Engineer: The target is the HigA family addiction module antidote protein from Pseudomonadota: MDTHLHHPHPGAILREDVLPALGLTVTEAAAQLDVTRATLSRVLNGRAAVSPEMALRIEAWLGRDRGGDAGLWLRMQANFDRHAAELRLRDHPLRVMRAPEAVPA

The starting nanobody, numbered sequentially along its chain, is: QVQLQESGGGLVQPGGSLRLSCAASGSISEMVLAGWYRQPPGKQREWVATITRSGEIFYADSVKGRFAISRDNAKNTVYLQMNDLKPEDTAVYYCNAISRYGMSWGQGTQVTVSS

Computed backbone of the complex, before any changes:
Amino acid sequence: MDTHLHHPHPGAILREDVLPALGLTVTEAAAQLDVTRATLSRVLNGRAAVSPEMALRIEAWLGRDRGGDAGLWLRMQANFDRHAAELRLRDHPLRVMRAPEAVPA
Amino acid sequence: QVQLQESGGGLVQPGGSLRLSCAASGSISEMVLAGWYRQPPGKQREWVATITRSGEIFYADSVKGRFAISRDNAKNTVYLQMNDLKPEDTAVYYCNAISRYGMSWGQGTQVTVSS
Repeated sequence: MDTHLHHPHPGAILREDVLPALGLTVTEAAAQLDVTRATLSRVLNGRAAVSPEMALRIEAWLGRDRGGDAGLWLRMQANFDRHAAELRLRDHPLRVMRAPEAVPA
Repeated sequence: QVQLQESGGGLVQPGGSLRLSCAASGSISEMVLAGWYRQPPGKQREWVATITRSGEIFYADSVKGRFAISRDNAKNTVYLQMNDLKPEDTAVYYCNAISRYGMSWGQGTQVTVSS
């Protein structure tokens, strides 16, 4: 079983769970979010990140009390991006030097 | 649809602890987001903590470091361990879950933090 599928793009959560739970098509959800269908579709398919603006649209759309907290959606996106980067860099380690110690006062 | 029932609320002194439970009638492992919300007296319901299907955990800043969310898929239960409780934590606590089959809320459990 492929364990990296445990960190789905937050757009997949919208596509597979939120939209069906609300009974909305992509077209209807895009209209409610005040974005084009194409813009929403890229997020739903993992081709675009949930941006800070999109996170705020989701917050206004769902409400903070119904899973729409913008910070939640941004943190989910950041976790996805971090995991994806770790996978890409597994065989190509970064050449980053340890920062020096802070200068004494 | 998934039905949720909270338990574990009560009266506790400042600095005390409580553990809330949220029992689900369906499989909690099929839920994409499970979480805790609270409604303080006279205020709107606010987000507290979330655990995703993959096990990722998120907290509101006001509770980070004091509260711990977890789940037990075998028991179909989500937990909220609340430590170092403060009077401002007084609220009705609700669990919530989102899945492809809908959004579900529990009935709520009262937590009162008072000397």

Analyst: All structures and binding changes here are computed by a structure prediction model, not measured.

Engineer: What does R53L/Y59V do to the nanobody?

Analyst: Predicted affinity falls. Arg53 in CDR2 forms a salt bridge with target Asp17, which leucine cannot make, while the binder's Tyr59 only grazes target Arg75. The lost charge is a plausible cause, but the mutations come together and the variant cannot be placed reliably. The starting sequence remains the working design.

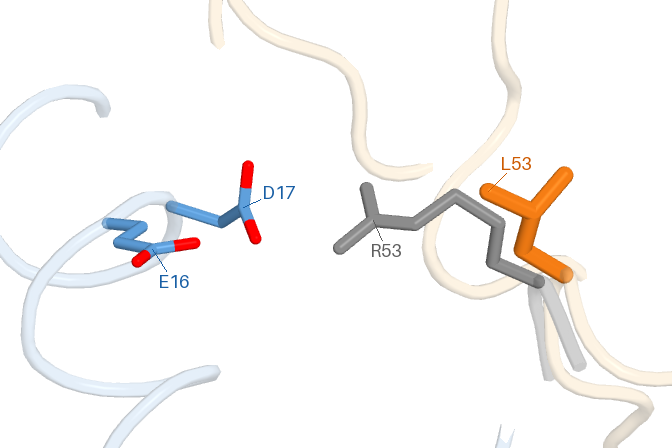
R53L laid onto the earlier pose near target Glu16 and Asp17, with the old side chain gray, the new one orange and target residues blue. In every panel, a dashed line is a polar contact in that particular model; some don't hold up in repeat predictions, and the text doesn't count them.

Engineer: And V32T/S54G?

Analyst: Predicted affinity is about the same. In CDR1, threonine keeps valine's contacts with target Ile13 and Asp17 and adds a hydrogen bond to Asp17. In CDR2, glycine gives up serine's hydrogen bond to the backbone of target His6. Gain and loss may cancel, and neither mutation is kept.

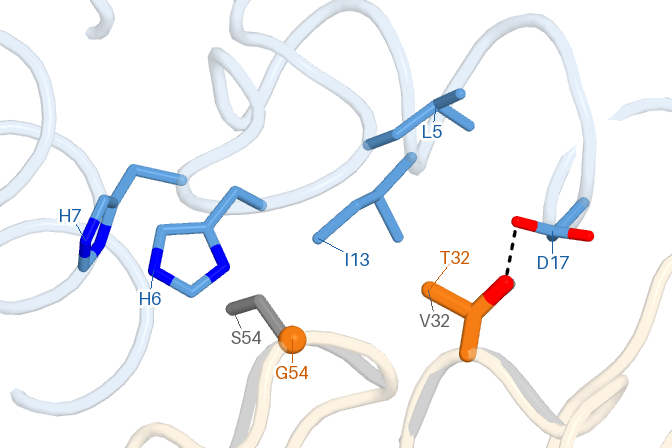
V32T/S54G beside target His6, Ile13 and Asp17.

Engineer: How does L33M/E56P fare?

Analyst: It comes out behind in the prediction. Leu33 in CDR1 only brushes target Met76, but Glu56 in CDR2 hydrogen-bonds to target His7 and Asn79. Proline has no polar side chain and constrains the loop, which could matter, though without a dependable pose neither mutation can be singled out.

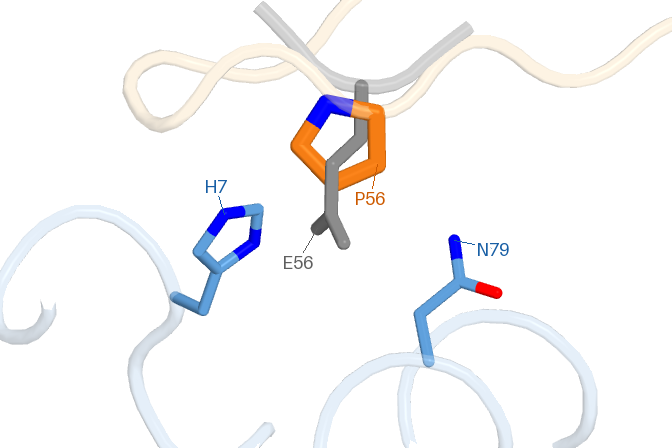
E56P laid onto the earlier pose near target His7 and Asn79.

Engineer: What about M103W, in CDR3?

Analyst: It is predicted to boost binding greatly. Methionine rests against target Arg66 alone, whereas tryptophan also reaches target Ala21, Leu22 and Leu62 and hydrogen-bonds to the Arg66 backbone. A broad ring with an NH donor seems well suited to this nonpolar patch edged by a carbonyl. The binder's Tyr59 and Arg100 also gain backbone hydrogen bonds, to target Arg75 and Ala21 respectively. This becomes the working design.

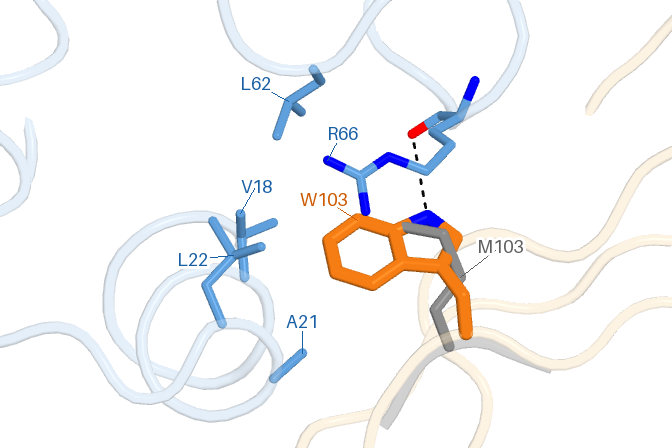
M103W among target Val18, Ala21, Leu22, Leu62 and Arg66.

Engineer: What happens with L33M/E56D?

Analyst: Predicted affinity is much lower. The shorter aspartate keeps the hydrogen bond to target His7 but loses the one to Asn79. Methionine loses leucine's faint contacts with target Gly67 and Trp73. A new salt bridge from the binder's Asp61 to target Arg75 does not compensate. Both designs containing L33M have fallen behind, which casts suspicion on it without isolating it.

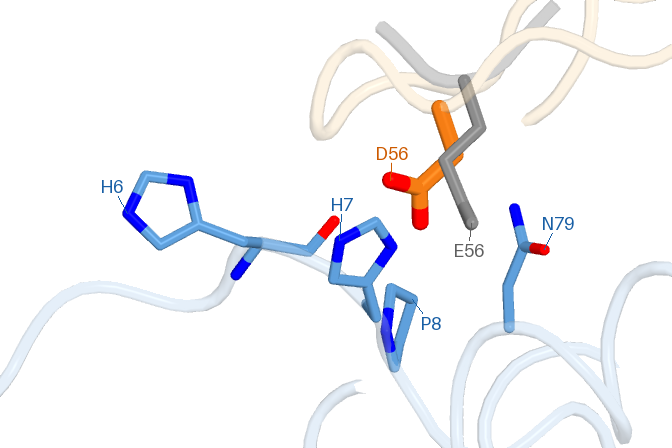
E56D near target His6, His7, Pro8 and Asn79.

Engineer: And I98G, in CDR3?

Analyst: The calculation strongly disfavors it, and the complex is no longer modelled with confidence. Ile98 only skims target Arg66 and Gly67, so its contacts hardly explain this. Its branched side chain may support a loop shape that flexible glycine cannot hold.

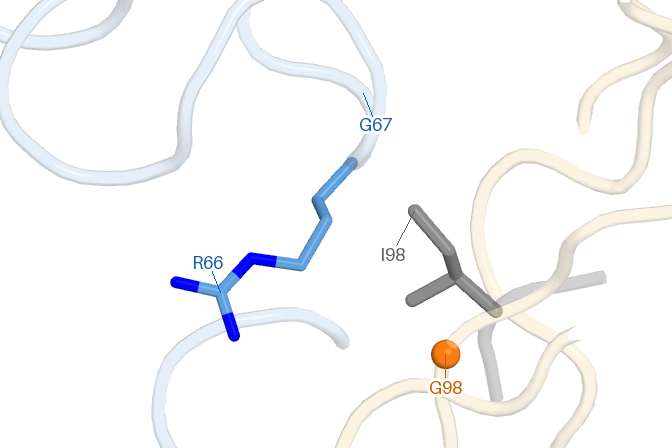
I98G near target Arg66 and Gly67.

Engineer: Where does Y59W/R100N land?

Analyst: Far behind in the prediction. The backbone hydrogen bonds from binder position 59 to target Arg75 and from position 100 to target Ala21 both disappear. The binder's Trp103 also loses target Ala21 and Leu22, and its Val32 loses target Ile13. Although the binder's Ile98 gains contact with target Val18, the pattern suggests CDR3 has shifted out of its seat.

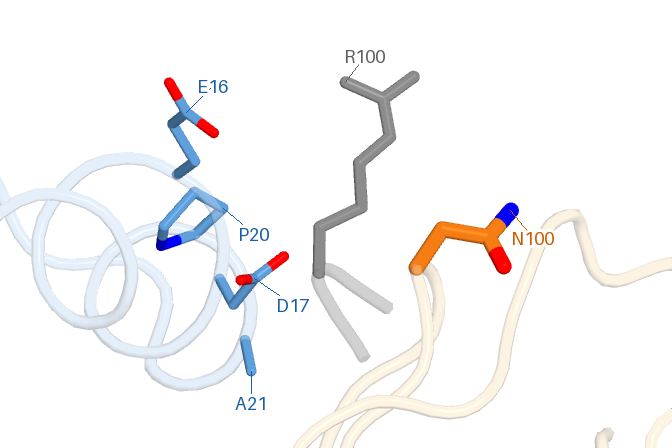
R100N near target Glu16, Asp17, Pro20 and Ala21.

Engineer: What does R53I do by itself?

Analyst: Predicted affinity falls sharply. The salt bridge to target Asp17 goes, and isoleucine finds no lasting contact in its place. As with leucine earlier, a nonpolar side chain has little to offer this acidic spot, so the long, positively charged arginine appears important.

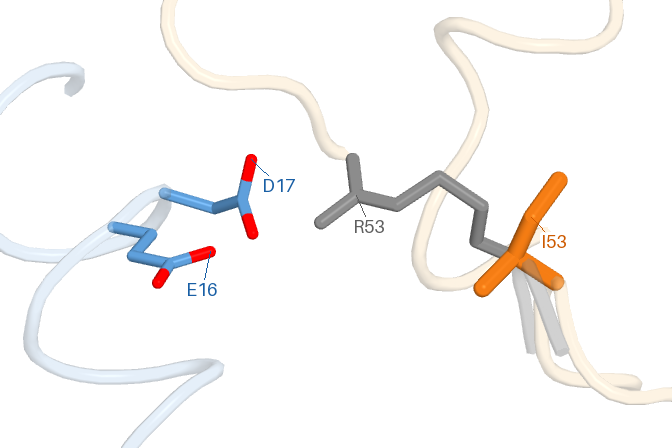
R53I near target Glu16 and Asp17.

Engineer: How about A34L/S99D?

Analyst: The calculation favors it. Position 34 in CDR1 makes no sustained contact with the target either way, and position 99 in CDR3 stays at the fringe of target Asp17 and Ala21, so the effect is probably indirect. Elsewhere, the binder's Arg45 gains a hydrogen bond to the backbone of target Asp65, Phe58 meets target Asn79, and Asp61 forms a salt bridge with target Arg75, while Trp105 leaves target Asp65. Both mutations enter the working design and share the credit.

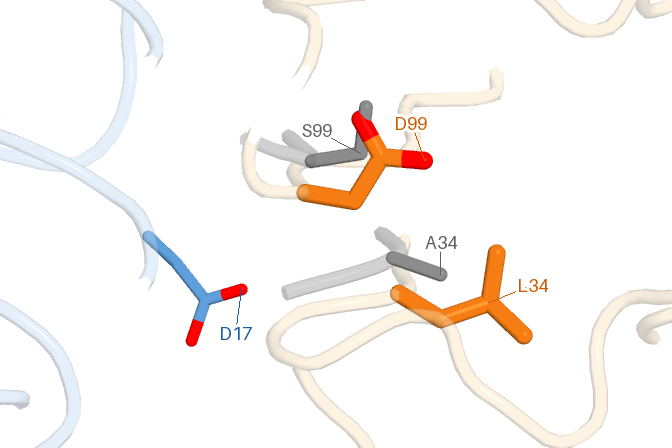
A34L/S99D with target Asp17.

Engineer: And E56T?

Analyst: Predicted affinity holds roughly level. Threonine loses glutamate's hydrogen bonds to target His7 and Asn79 and only brushes them. Those bonds therefore seem to contribute less than their presence suggests. The working design keeps Glu56.

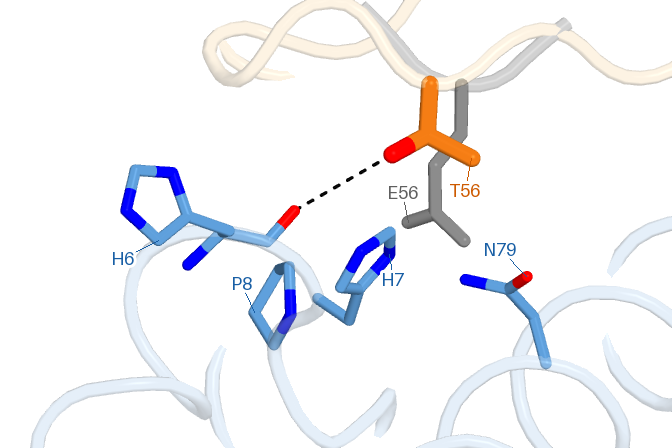
E56T near target His6, His7, Pro8 and Asn79.

Engineer: What about F58W, in CDR2?

Analyst: It is predicted to diminish binding greatly. Phenylalanine lies against target Leu72, Arg75, Met76 and Asn79, along a helix. The larger double ring may not fit there, though the variant's pose is too uncertain to show a clash.

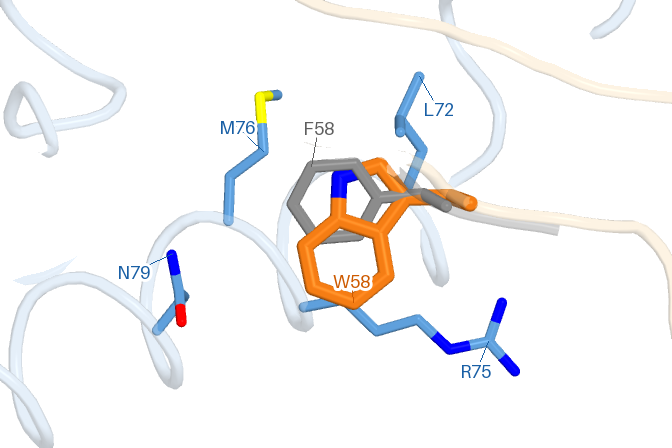
F58W against target Leu72, Arg75, Met76 and Asn79.

Engineer: How does E56S/G102I turn out?

Analyst: Predicted affinity is far lower. Serine still hydrogen-bonds to target His7 and Asn79, while isoleucine in CDR3 loses glycine's light touch on target Ala21. The binder's Arg100 and Trp105 actually gain contacts, so the interface gives no clear explanation. Since threonine was tolerated at 56, the likelier cause is bulk at 102 straining the loop beside the binder's Trp103.

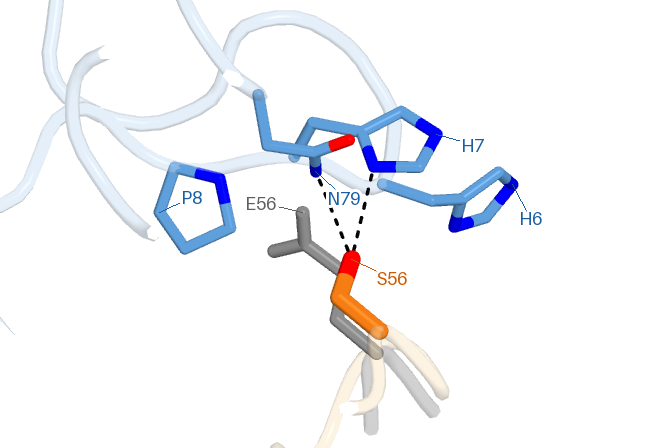
E56S near target His6, His7, Pro8 and Asn79.

Engineer: And V32A/E56D?

Analyst: This one comes out ahead in the prediction. Alanine stays against target Asp17 but gives up Ile13. Aspartate hydrogen-bonds to both target His7 and Asn79, with less packing than glutamate. The contacts do not account for the gain, but E56D is evidently acceptable in this setting, adding to the suspicion of L33M. Both mutations join the working design.

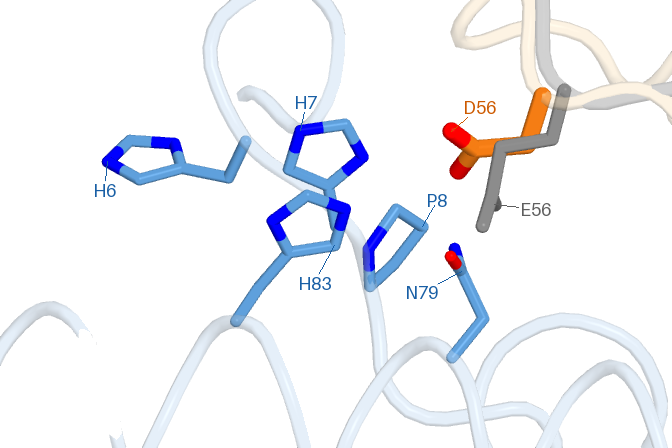
E56D near target His7, Asn79 and His83.

Engineer: What does D56E/Y101F do?

Analyst: Predicted affinity hardly moves. Glutamate keeps the same hydrogen bonds and packs more against target His7 and Asn79, and either ring at CDR3 position 101 just grazes target Ala21. The binder's Arg45 gains a salt bridge to target Asp65 as its Asp61 loses the one to target Arg75. Either acid seems to serve at 56, and the working design stands.

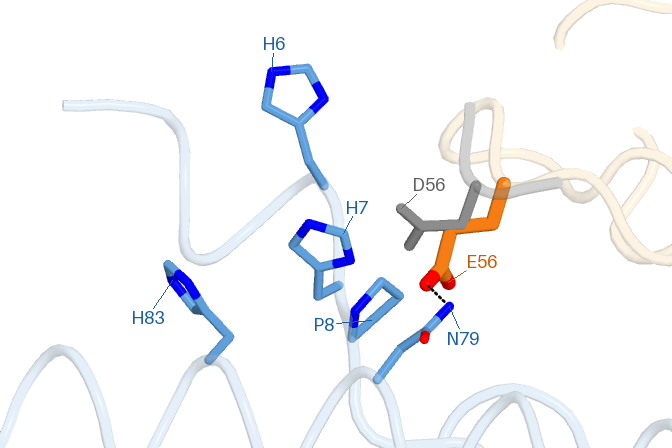
D56E near target His7, Asn79 and His83.

Engineer: What about I98R/Y101V?

Analyst: The calculation disfavors it. Arginine reaches target Val18 and hydrogen-bonds to the backbone of target Arg66, while valine remains marginal at target Ala21. However, the binder's Trp103 loses Ala21, and hydrogen bonds from its Arg100 to target Asp17 and its Arg45 to target Asp65 vanish. The new contacts may come at the cost of a well-seated CDR3.

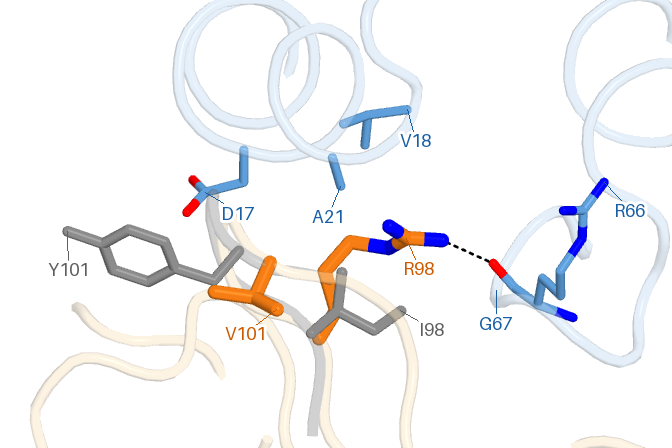
I98R/Y101V near target Asp17, Val18, Ala21, Arg66 and Gly67.

Engineer: And Y101H alone?

Analyst: It comes out level in the prediction. Histidine, like tyrosine, only brushes target Ala21, so this peripheral position seems to accept different rings. The working design keeps Tyr101.

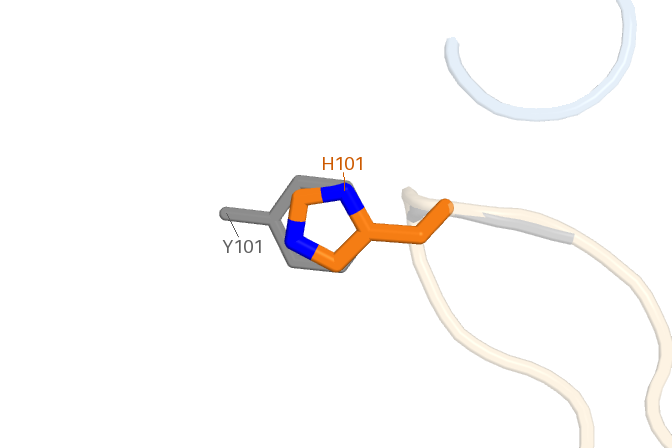
Y101H, with no target residue close enough to be drawn.

Engineer: How does F58Y fare?

Analyst: Predicted affinity is essentially unchanged. Tyrosine retains the contacts with target Leu72, Arg75, Met76 and Asn79 and adds a hydrogen bond to Asn79. A six-membered ring seems to fit where tryptophan does not, but the hydroxyl brings no clear benefit, so the binder keeps Phe58.

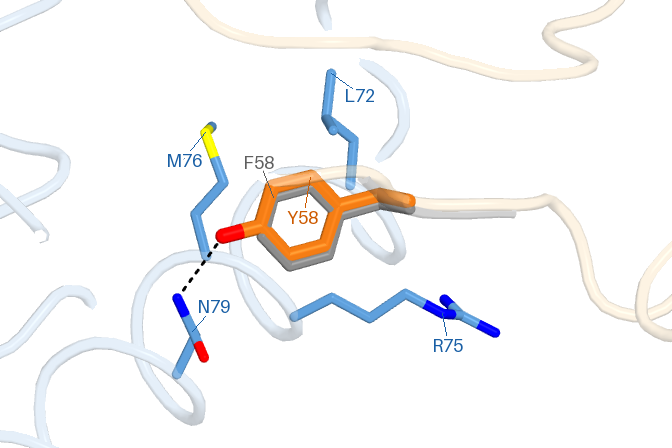
F58Y against target Leu72, Arg75, Met76 and Asn79.

Engineer: And T50D, in CDR2?

Analyst: The calculation is about neutral on it. Threonine sits against target Leu72, which aspartate scarcely reaches, and the binder's Arg100 loses a hydrogen bond to the backbone of target Glu16. Neither contact appears decisive, and the mutation is not kept.

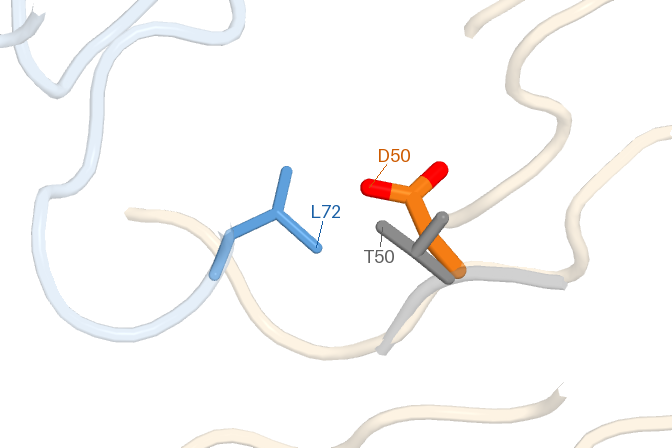
T50D near target Leu72.

Engineer: Which design is best overall?

Analyst: The one carrying V32A/A34L/E56D/S99D/M103W. Its interface is modelled with confidence, and its predicted affinity is far higher than at the start. Its sequence is: QVQLQESGGGLVQPGGSLRLSCAASGSISEMALLGWYRQPPGKQREWVATITRSGDIFYADSVKGRFAISRDNAKNTVYLQMNDLKPEDTAVYYCNAIDRYGWSWGQGTQVTVSS

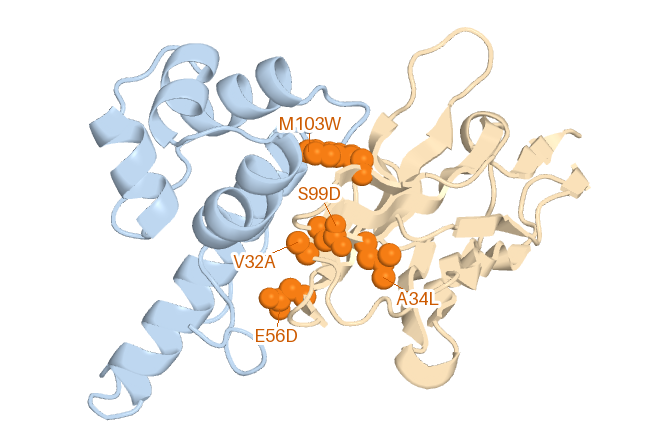
The final complex, with the target pale blue, the binder pale orange and side chains that differ from the start as orange spheres.

Engineer: What does this target want from a binder?

Analyst: The predictions favor tryptophan at binder position 103, covering target Ala21, Leu22 and Leu62 and bonding to the Arg66 backbone. They favor arginine at 53 opposite target Asp17, and phenylalanine or tyrosine at 58 against target Leu72, Arg75, Met76 and Asn79. Around these, the binder's Arg100 runs along target Glu16 to Ala21, and its framework residues Tyr37, Arg45, Trp47 and Trp105 meet the target's loop from Asp65 to Asp69. Leu34 with Asp99, and Ala32 with Asp56, are favored as pairs, while positions 50, 56 and 101 allow some variety.

The predictions argue against a nonpolar residue at 53, tryptophan at 58 and glycine at 98. Methionine at 33, arginine at 98, asparagine at 100 and isoleucine at 102 are also suspect, though each appears only alongside another mutation. An added hydrogen bond alone is no assurance of higher predicted affinity, and mutations that pull Trp103 off its nonpolar patch look best avoided.